# Fitting a minibinder to the helices of CheA

An arginine on one helix of the target offers a binder two things at once: a positive tip to pair with and a long stem to lean against. The target is the chemotaxis protein CheA from Desulfovibrio, and the binder is an 84-residue helical miniprotein. Every structure and binding outcome here is computed, not measured.

Target sequence: MQGNDEVRSLFEEESRERLAAIERGLLDLEKHGADADQAMIHGIFREAHSVKAGANLLGLKSIESLAHKLENVLEMIRRGELTPTGRIVSILLEGLDALQDLLEDLDGSESRDISRPLERLARVESLRR

Starting binder: MTIREADDRFYESLGKTVFLLMVQANPNLKEILAEYGLYDEAFETALRYAKNANIPVDEEDYERIFKRVAKGYVAEYEEEVRRQ

Predicted starting complex, target first:
């Protein structure tokens, strides 16, 4: 799987950049609350969607699952179903930290315990369903 | 960043990832595209990758950006060959 190293390297590099962009956007959302820019929210959603899609294509199930939960909460914010308060942003940032840890070692990512950030994101997701 | 720009970034990332997976499956892909220019056929395969992974795409946007990405990789390949 020698060509796999190139596509994995691309995924790692792009995803690190995308998580940084999401973090920046989340802090801006917290400051603006209900007045947050819809185009910026859409951008943050697409960044998470890109990480999920790449992980899916590469068979990285733990990264895909965590990105999927982040995406779901971001979608609720995008639809106006959830306000990005400090508590919500803190939970999202915890999820991002866990994703960054997984990206540091893709081969080990499938065996890492991510149950806590997944559970906290799932709790937020369940509030508006 | 605009909604269109965010969508384009998504398709660019998707296109790069899918193209590199296609090269992994067919190591001669860049050479074939450089010589024969079968980009419509390459996109048909790229669309199948997205569909098989259940990744929703706007086909017009995905096609436009995938082909641009693929042409960029092929141009890089041609430059590498020229230097050898």
């Amino acid at each position: 799987m020698q060509g796999n190293d190139e596509v994995r390297s691309l995924f790692e590099e792009e995803s690190r950049e995308r998580l940084a962009a999401i973090e920046r956007g989340l802090l801006d959302l917290e400051k603006h609350g209900a007045d947050a820019d819809q185009a910026m929210i859409h951008g943050i959603f697409r960044e998470a969607h890109s990480v999920k899609a790449g992980a899916n294509l590469l068979g990285l199930k733990s990264i895909e699952s965590l990105a999927h939960k982040l995406e779901n909460v971001l979608e609720m914010i995008r639809r106006g179903e959830l306000t990005p308060t400090g508590r919500i942003v803190s939970i999202l940032l915890e999820g991002l930290d866990a994703l960054q840890d997984l990206l540091e070692d893709l081969d080990g990512s499938e065996s890492r315990d991510i149950s806590r950030p997944l559970e906290r994101l799932a709790r937020v997701e369940s509030l508006r369903r | 960043m605009t909604i269109r720009e965010a969508d384009d970034r998504f398709y660019e990332s998707l296109g790069k990832t899918v193209f590199l997976l296609m090269v992994q499956a067919n190591p001669n892909l860049k050479e074939i595209l450089a010589e024969y220019g079968l980009y419509d056929e390459a996109f048909e395969t790229a669309l199948r990758y997205a569909k098989n992974a259940n990744i929703p795409v706007d086909e017009e946007d995905y096609e436009r950006i995938f082909k641009r990405v693929a042409k960029g990789y092929v141009a890089e390949y041609e430059e590498e060959v020229r230097r050898q």

That arginine is the target's Arg46. The binder's first helix runs past it, with Asp7 forming a salt bridge and Phe10 lying alongside, then continues toward the target's hydrophobic Val7, Leu10 and Leu57. Each round makes a few swaps in the best design so far.

## Round 1: F10Y/E76R

Would F10Y/E76R be expected to raise or lower binding? Lower it, and by a lot. The binder's Phe10 rests against the target's Arg46, His49 and Ser50, while its Glu76, in the fourth helix, has no lasting contact. The variant finds no reliable placement, so contacts cannot tell us which swap matters. The starting design stays.

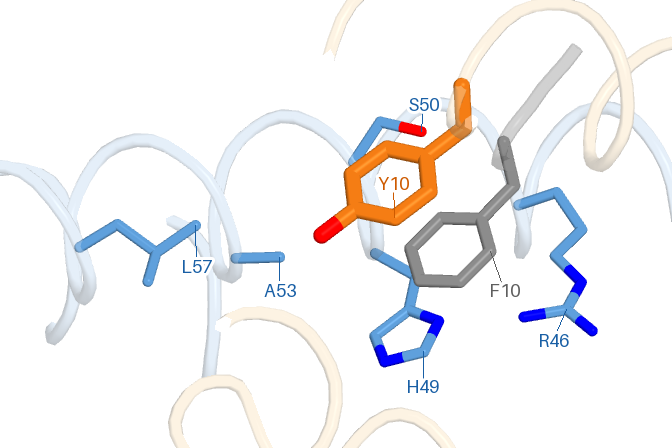
F10Y near the target's Arg46, His49 and Ser50, with the variant laid onto the earlier pose, the old side chain gray, the new one orange and target residues blue. Each close-up shows one of several predicted models, with close polar atoms joined by dashes; the discussion ignores those that don't recur across predictions.

## Round 2: F10Y/Q24E/I32E

Where does F10Y/Q24E/I32E stand against the starting design? Ahead, in predicted binding. The binder's Tyr10 keeps the ring's contacts and adds a hydroxyl, which may suit these polar surroundings. Glu24, like the glutamine before it, touches the target's Gly3 and Asn4 and hydrogen-bonds to the Asn4 backbone. Binder position 32 stays off the interface, and Leu21 loses the target's Leu57. The contacts don't explain the gain, but all three swaps carry forward.

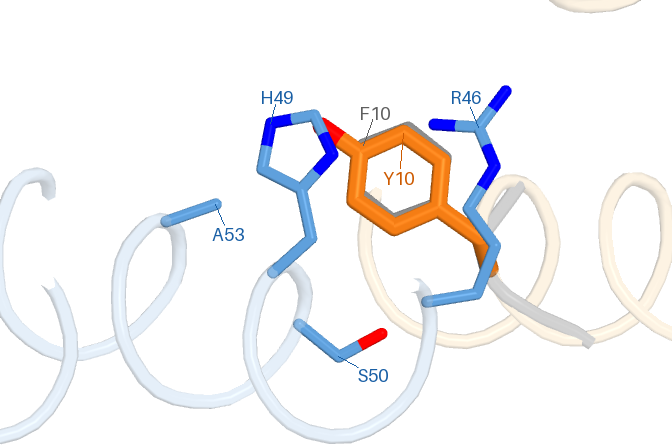
F10Y beside the target's Arg46, His49 and Ser50.

## Round 3: K16N/L21F/E24R

Does K16N/L21F/E24R favor binding or disfavor it? The prediction strongly disfavors it. The binder's Phe21 reaches beyond the target's Val7 to Leu57 and Leu58, Arg24 still hydrogen-bonds to Asn4, and Asn16 only grazes Leu10 and Glu14, as the lysine did. However, the binder's Leu20 loses the target's Val7. The larger ring may disturb the fit, though the two changes of charge could also matter.

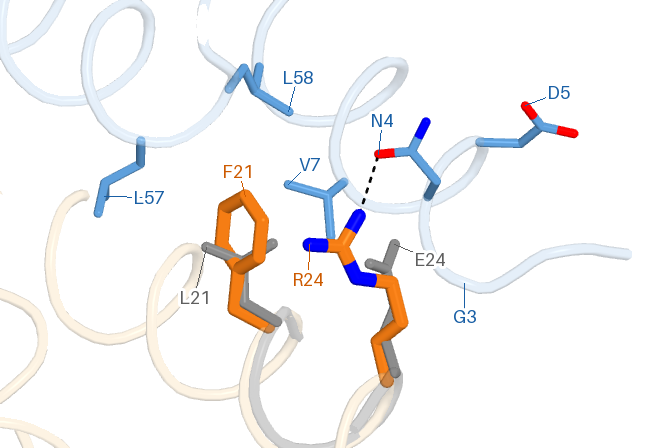
E24R and L21F near the target's Gly3, Asn4, Val7, Leu57 and Leu58.

## Round 4: L20H/E24I

Before L20H/E24I goes on an order sheet, is it predicted to hurt binding? Yes, binding suffers. The binder's Leu20 covers the target's Glu6, Val7 and Leu10, and the more polar histidine lets go of Leu10. Ile24 stays by the target's Gly3 and Asn4, but its side chain cannot hydrogen-bond, and the bond to Asn4 disappears. Either loss could contribute.

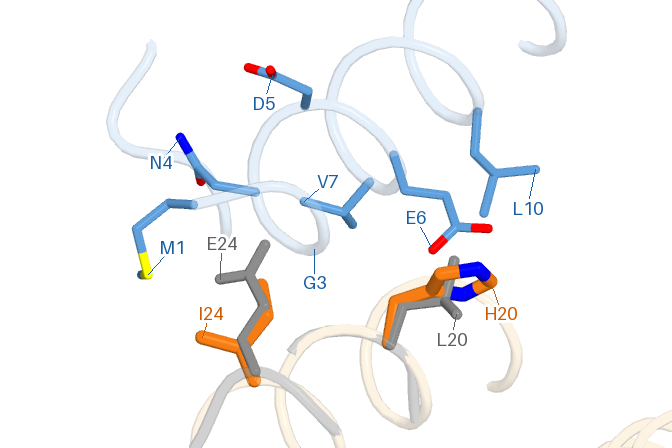
L20H and E24I near the target's Gly3, Asn4, Glu6, Val7 and Leu10.

## Round 5: T17I/L38G

Does T17I/L38G make the modelled association less stable? No, it becomes more stable. The binder's Thr17 touches the target's Leu57, whereas isoleucine spans both Leu57 and Val7, and neighboring Lys16 settles against the target's Leu10. Replacing a hydroxyl with hydrocarbon plausibly suits this greasy patch. Gly38 sits in a binder loop away from the target, but may contribute through the fold. Both swaps join the best design so far.

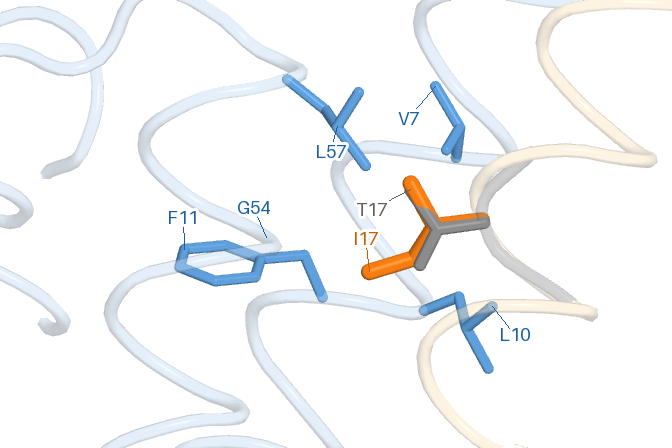
T17I among the target's Val7, Leu10, Phe11 and Leu57.

## Round 6: Y36R/E76R

Should Y36R/E76R raise or lower binding? Lower it sharply, most likely. Neither Tyr36, in the binder's second helix, nor Glu76 holds on to the target, yet with arginine at both positions no dependable complex emerges. The cause might lie in the binder's own fold or charge.

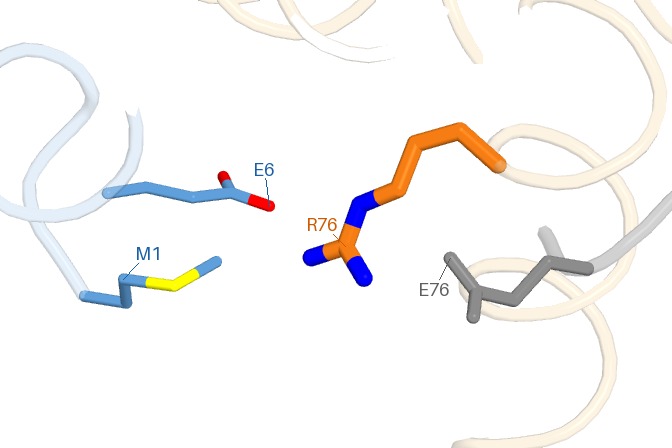
E76R near the target's Met1 and Glu6, with the variant laid onto the earlier pose.

## Round 7: A25D/Y36R/E76R

Where does A25D/Y36R/E76R fall relative to the best design so far? Far behind in predicted binding. The binder's Arg76 gains a salt bridge to the target's Glu6, while Asp25 and Arg36 remain off the interface. The whole binder shifts: Tyr10 picks up the target's Arg18 and the Ser50 backbone, but Ile3 leaves Ala39 and His42, and Ala6 leaves Arg46. The new contacts apparently do not make up for unseating the start of the helix.

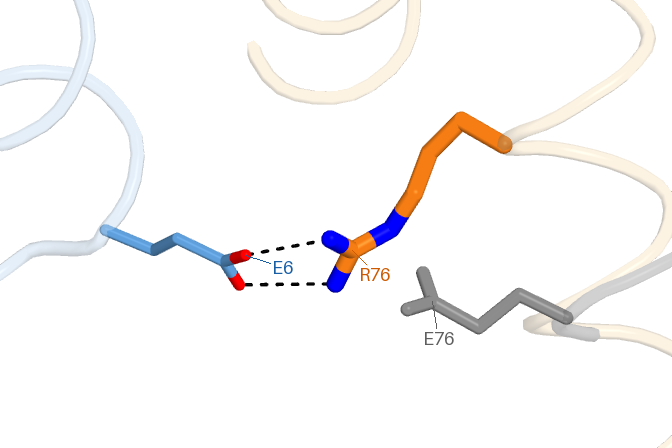
E76R and the target's Glu6, with the old binder laid onto the new pose.

## Round 8: I3E/G72R/E76R

Is I3E/G72R/E76R predicted to favor binding or disfavor it? Neither, it seems. The binder's Glu3 lies against the target's Ala39 and His42 just as isoleucine did, and neither new arginine engages the target steadily. The binder's Tyr10 adds a hydrogen bond to the target's His49, with no net benefit. E76R can evidently be tolerated, and the swaps are not kept.

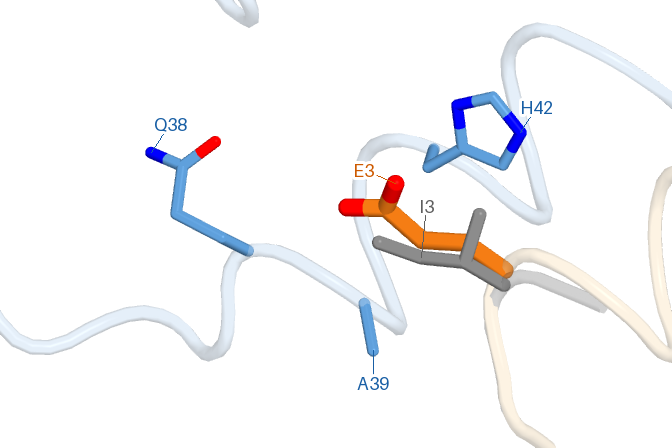
I3E beside the target's Gln38, Ala39 and His42.

## Round 9: K16T/V18L

Would ordering K16T/V18L mean giving up some binding? Yes, by this prediction. The binder's Lys16 lays its stem on the target's Leu10 and pairs its charge with Glu14; short, neutral threonine barely reaches Leu10 and loses the salt bridge. Leu18 meets the target's Leu57 more fully than valine does. That seems a poor trade, since the binder's Ser13 also loses its hydrogen bond to Glu14, and Ile17 and Leu20 both leave the target's Val7.

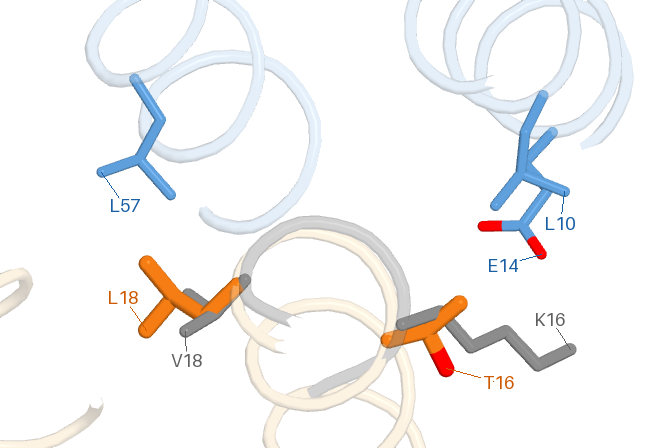
K16T and V18L near the target's Leu10, Glu14 and Leu57.

## Round 10: A6Q/Y10Q

Does A6Q/Y10Q destabilize the predicted complex? Yes, considerably. The binder's Gln10 hydrogen-bonds to the target's Arg46 and Ser50 but gives up the ring's broad contact. Gln6 only skims the target's His42, Gly43 and Arg46, where alanine sat snugly against Arg46. The binder's Ile3 comes away too, and Asp7 loses its bond to His42. Hydrogen bonds seem a weak substitute for close fit here.

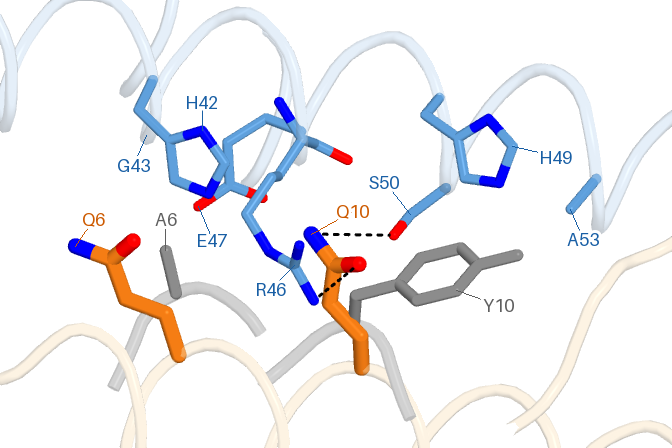
Y10Q and A6Q near the target's His42, Arg46, His49 and Ser50.

## Round 11: K30L/E76R

Would K30L/E76R be expected to raise or lower binding? Neither; it probably changes little. Binder position 30 stays clear of the target as lysine or leucine, and Arg76 again pairs with the target's Glu6. That salt bridge brings no evident gain, perhaps because water competes for the charges. The best design so far stays.

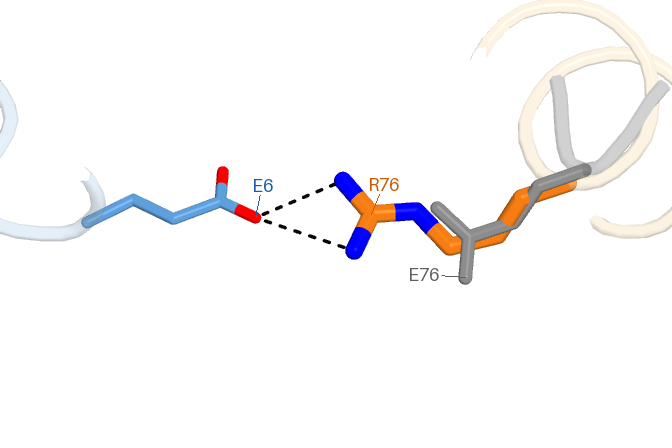
E76R beside the target's Glu6.

## Round 12: I3L/L21Q

How does I3L/L21Q compare with the best design so far? Its predicted binding is far behind. The binder's Leu3 keeps the target's His42 but misses Ala39. Gln21 retains the target's Val7 and adds a hydrogen bond to the Leu57 backbone, while the binder's Ile17 loses Val7 and Glu24 slips from Asn4. A polar amide may unsettle this hydrophobic patch, although the swaps are not tested apart.

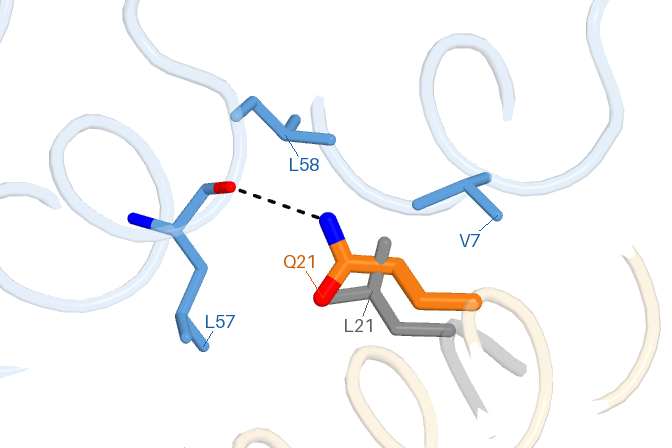
L21Q among the target's Val7, Leu57 and Leu58.

## Round 13: I3E/A25D

Does I3E/A25D favor binding or disfavor it? Neither, according to the model. The binder's Glu3 again keeps the target's Ala39 and His42, and Asp25 has no steady partner. Neither swap is kept. With A25D and E76R each tolerated elsewhere, suspicion for rounds 6 and 7 falls on Y36R, alone or in combination.

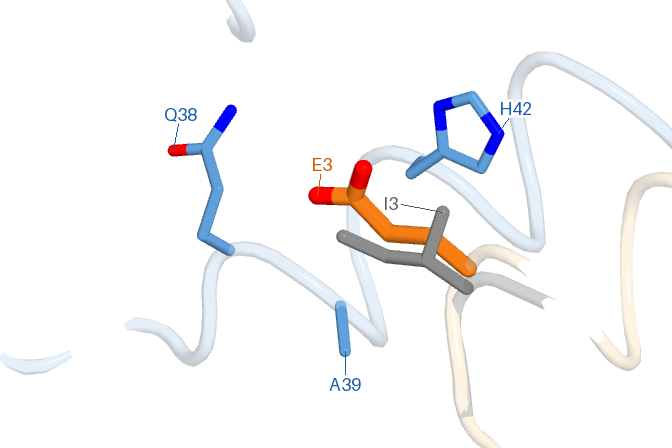
I3E next to the target's Ala39 and His42.

## Round 14: Y10I/V18Y/Y73M

Before anyone orders Y10I/V18Y/Y73M, is it expected to hurt binding? Yes, badly. It takes the binder's ring away from the target's Arg46, His49 and Ser50, adds bulk where Val18 brushes Leu57, and replaces Tyr73, which grazes the target's Leu10. No trustworthy pose results, so the lost ring is only one possible cause.

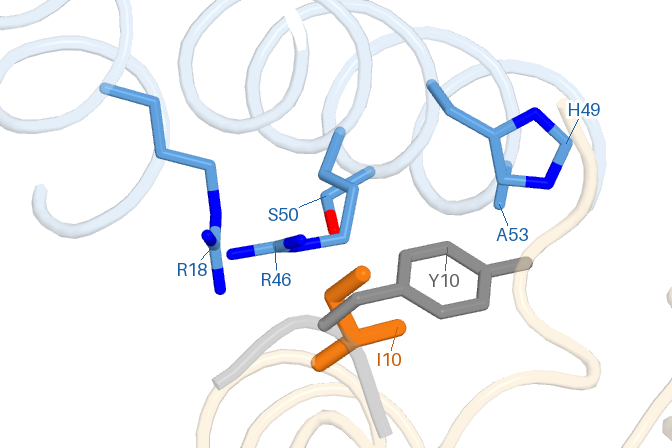
Y10I with the target's Arg46, His49 and Ser50.

## Round 15: Y10E/E24P

Does Y10E/E24P make the computed association less stable? Yes, much less. The binder's Glu10 forms a salt bridge with the target's Arg46 but no longer covers His49 and Ser50. Pro24 keeps the target's Gly3 and loses Asn4, and proline can also distort a helix. Both ends of the binder's first helix loosen, as Ile3 leaves the target's Ala39.

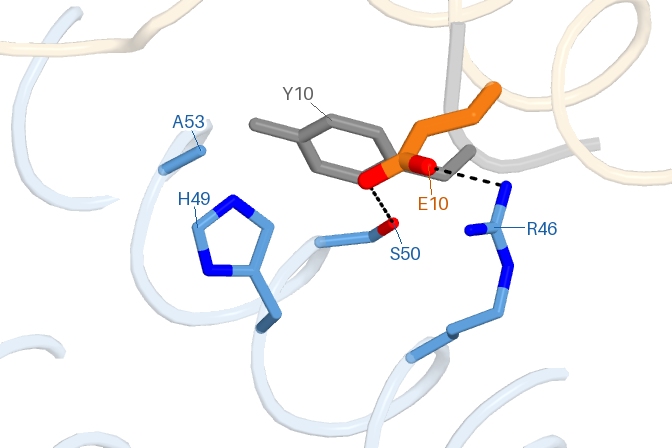
Y10E near the target's Arg46, His49 and Ser50.

## Round 16: L21F/Y49S

Should L21F/Y49S raise or lower binding? A steep drop is predicted. The binder's Phe21 again extends from the target's Val7 to Leu57 and Leu58, while position 49, in the third helix, only brushes Leu57 as tyrosine or serine. The contacts don't account for the drop. Both variants with Phe21 fare poorly, but losing Tyr49 could also weaken the binder's fold.

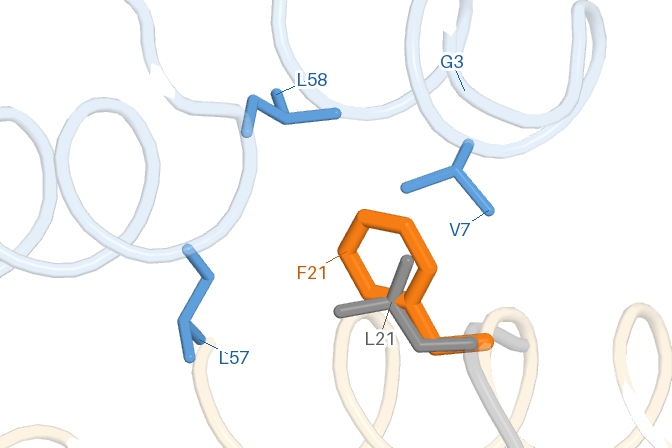
L21F among the target's Val7, Leu57 and Leu58.

## Round 17: D7N/Y10W

Where does D7N/Y10W stand in predicted binding? Behind the best design so far. The binder's Asp7 hydrogen-bonds to the target's His42 and pairs with Arg46, and neutral asparagine holds neither. Trp10 keeps the target's His49 and Ser50 but loses Arg46. Both swaps release the same arginine, a plausible reason for the decline.

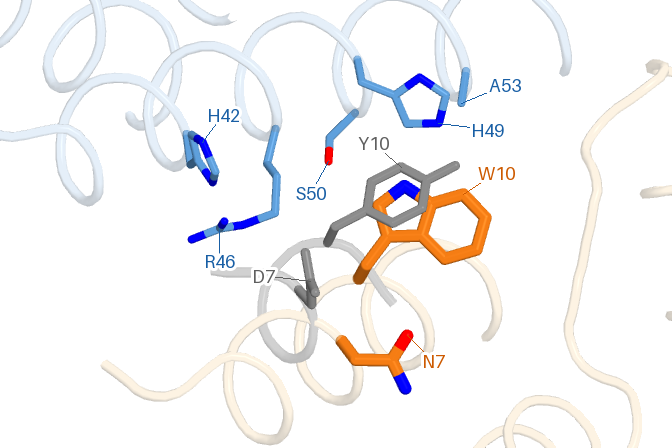
Y10W and D7N near the target's His42, Arg46, His49 and Ser50.

## Round 18: I17T/E24Q/G38L

Does I17T/E24Q/G38L favor binding or disfavor it? The prediction disfavors it. All three swaps restore starting residues. The binder's Thr17 keeps the target's Leu57 but loses Val7, Gln24 touches Asn4 but not Gly3, and Leu38 stays off the interface. The binder's Lys16 also loses its salt bridge to Glu14. This agrees with round 5, still without isolating position 17.

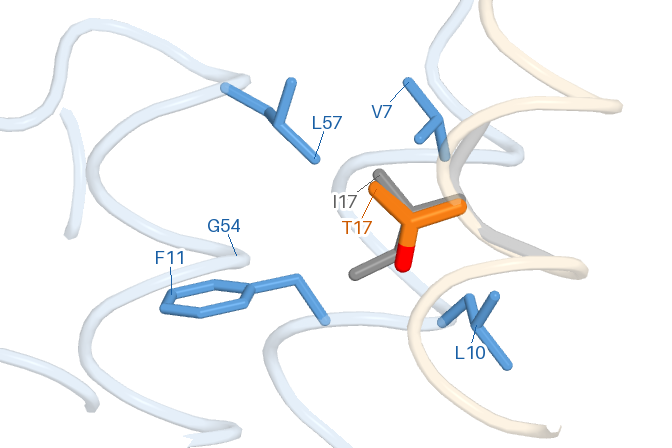
I17T near the target's Val7, Leu10 and Leu57.

## Round 19: A6L/L14I/I55V

Would putting A6L/L14I/I55V on the order sheet cost any binding? No, it is predicted to be essentially neutral. The binder's Ile14 meets the target's Ala53 and Leu57, where leucine only grazed Leu57, and Val55 preserves isoleucine's contacts with that pair. Leu6 leaves the target's Arg46 and just reaches His49. The binder's Ile3 disengages and Asp7 loses His42, but Met1 settles against the target's Phe45, Arg46 and His49. Gains and losses may cancel, and the swaps are not kept.

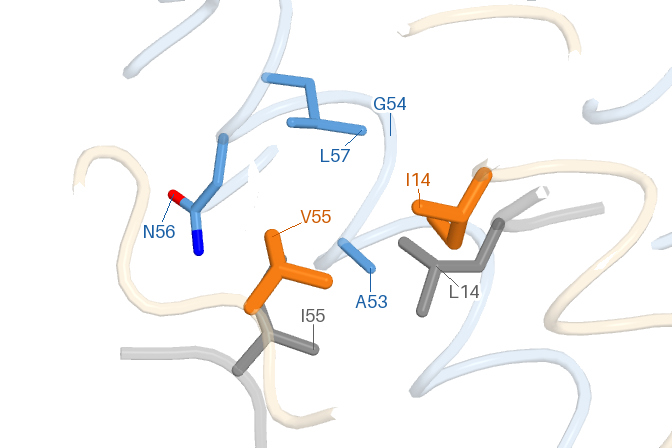
I55V and L14I near the target's Ala53, Asn56 and Leu57.

## What this target wants

The best design overall comes from round 5 and carries F10Y/T17I/Q24E/I32E/L38G. It is predicted to bind far better than the start, with a confidently modelled interface.

Final binder: MTIREADDRYYESLGKIVFLLMVEANPNLKEELAEYGGYDEAFETALRYAKNANIPVDEEDYERIFKRVAKGYVAEYEEEVRRQ

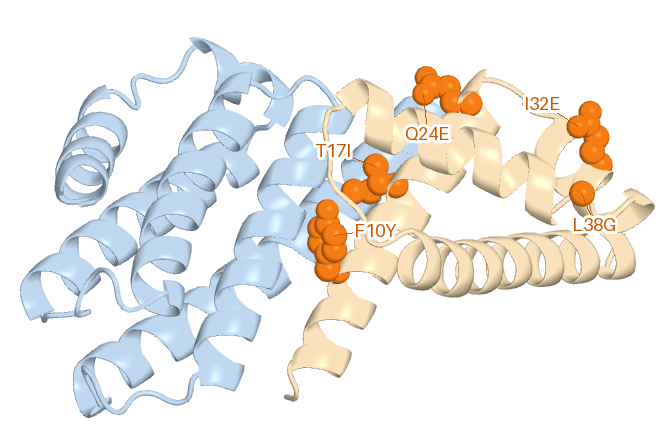
The final complex, with the target pale blue, the binder pale orange and side chains that differ from the start as orange spheres.

The predictions favor a binder helix that holds two patches, though swaps always come in groups, so single-position preferences remain inferences. At the polar patch, they favor a small Ala6 and an acidic Asp7 against the target's Arg46, with Tyr10 lying across Arg46, His49 and Ser50. Binder position 3 tolerates isoleucine or glutamate. Midway along, the binder's Ser13 hydrogen-bonds to the target's Glu14 and Arg18, Arg9 pairs with Glu47, and a long, positive Lys16 reaches Glu14.

At the hydrophobic patch, they favor aliphatic side chains: the binder's Ile17, Leu20 and Leu21 around the target's Val7, Leu10 and Leu57, supported by isoleucine or valine at loop position 55. The binder's Glu24 finishes the helix against the target's Gly3 and Asn4.

The predictions argue against removing the ring at binder position 10, making positions 17, 20 or 21 polar, or putting phenylalanine at 21, proline at 24 or arginine at 36. Above all, they favor keeping both patches seated over adding a hydrogen bond or salt bridge that comes at the expense of the existing fit.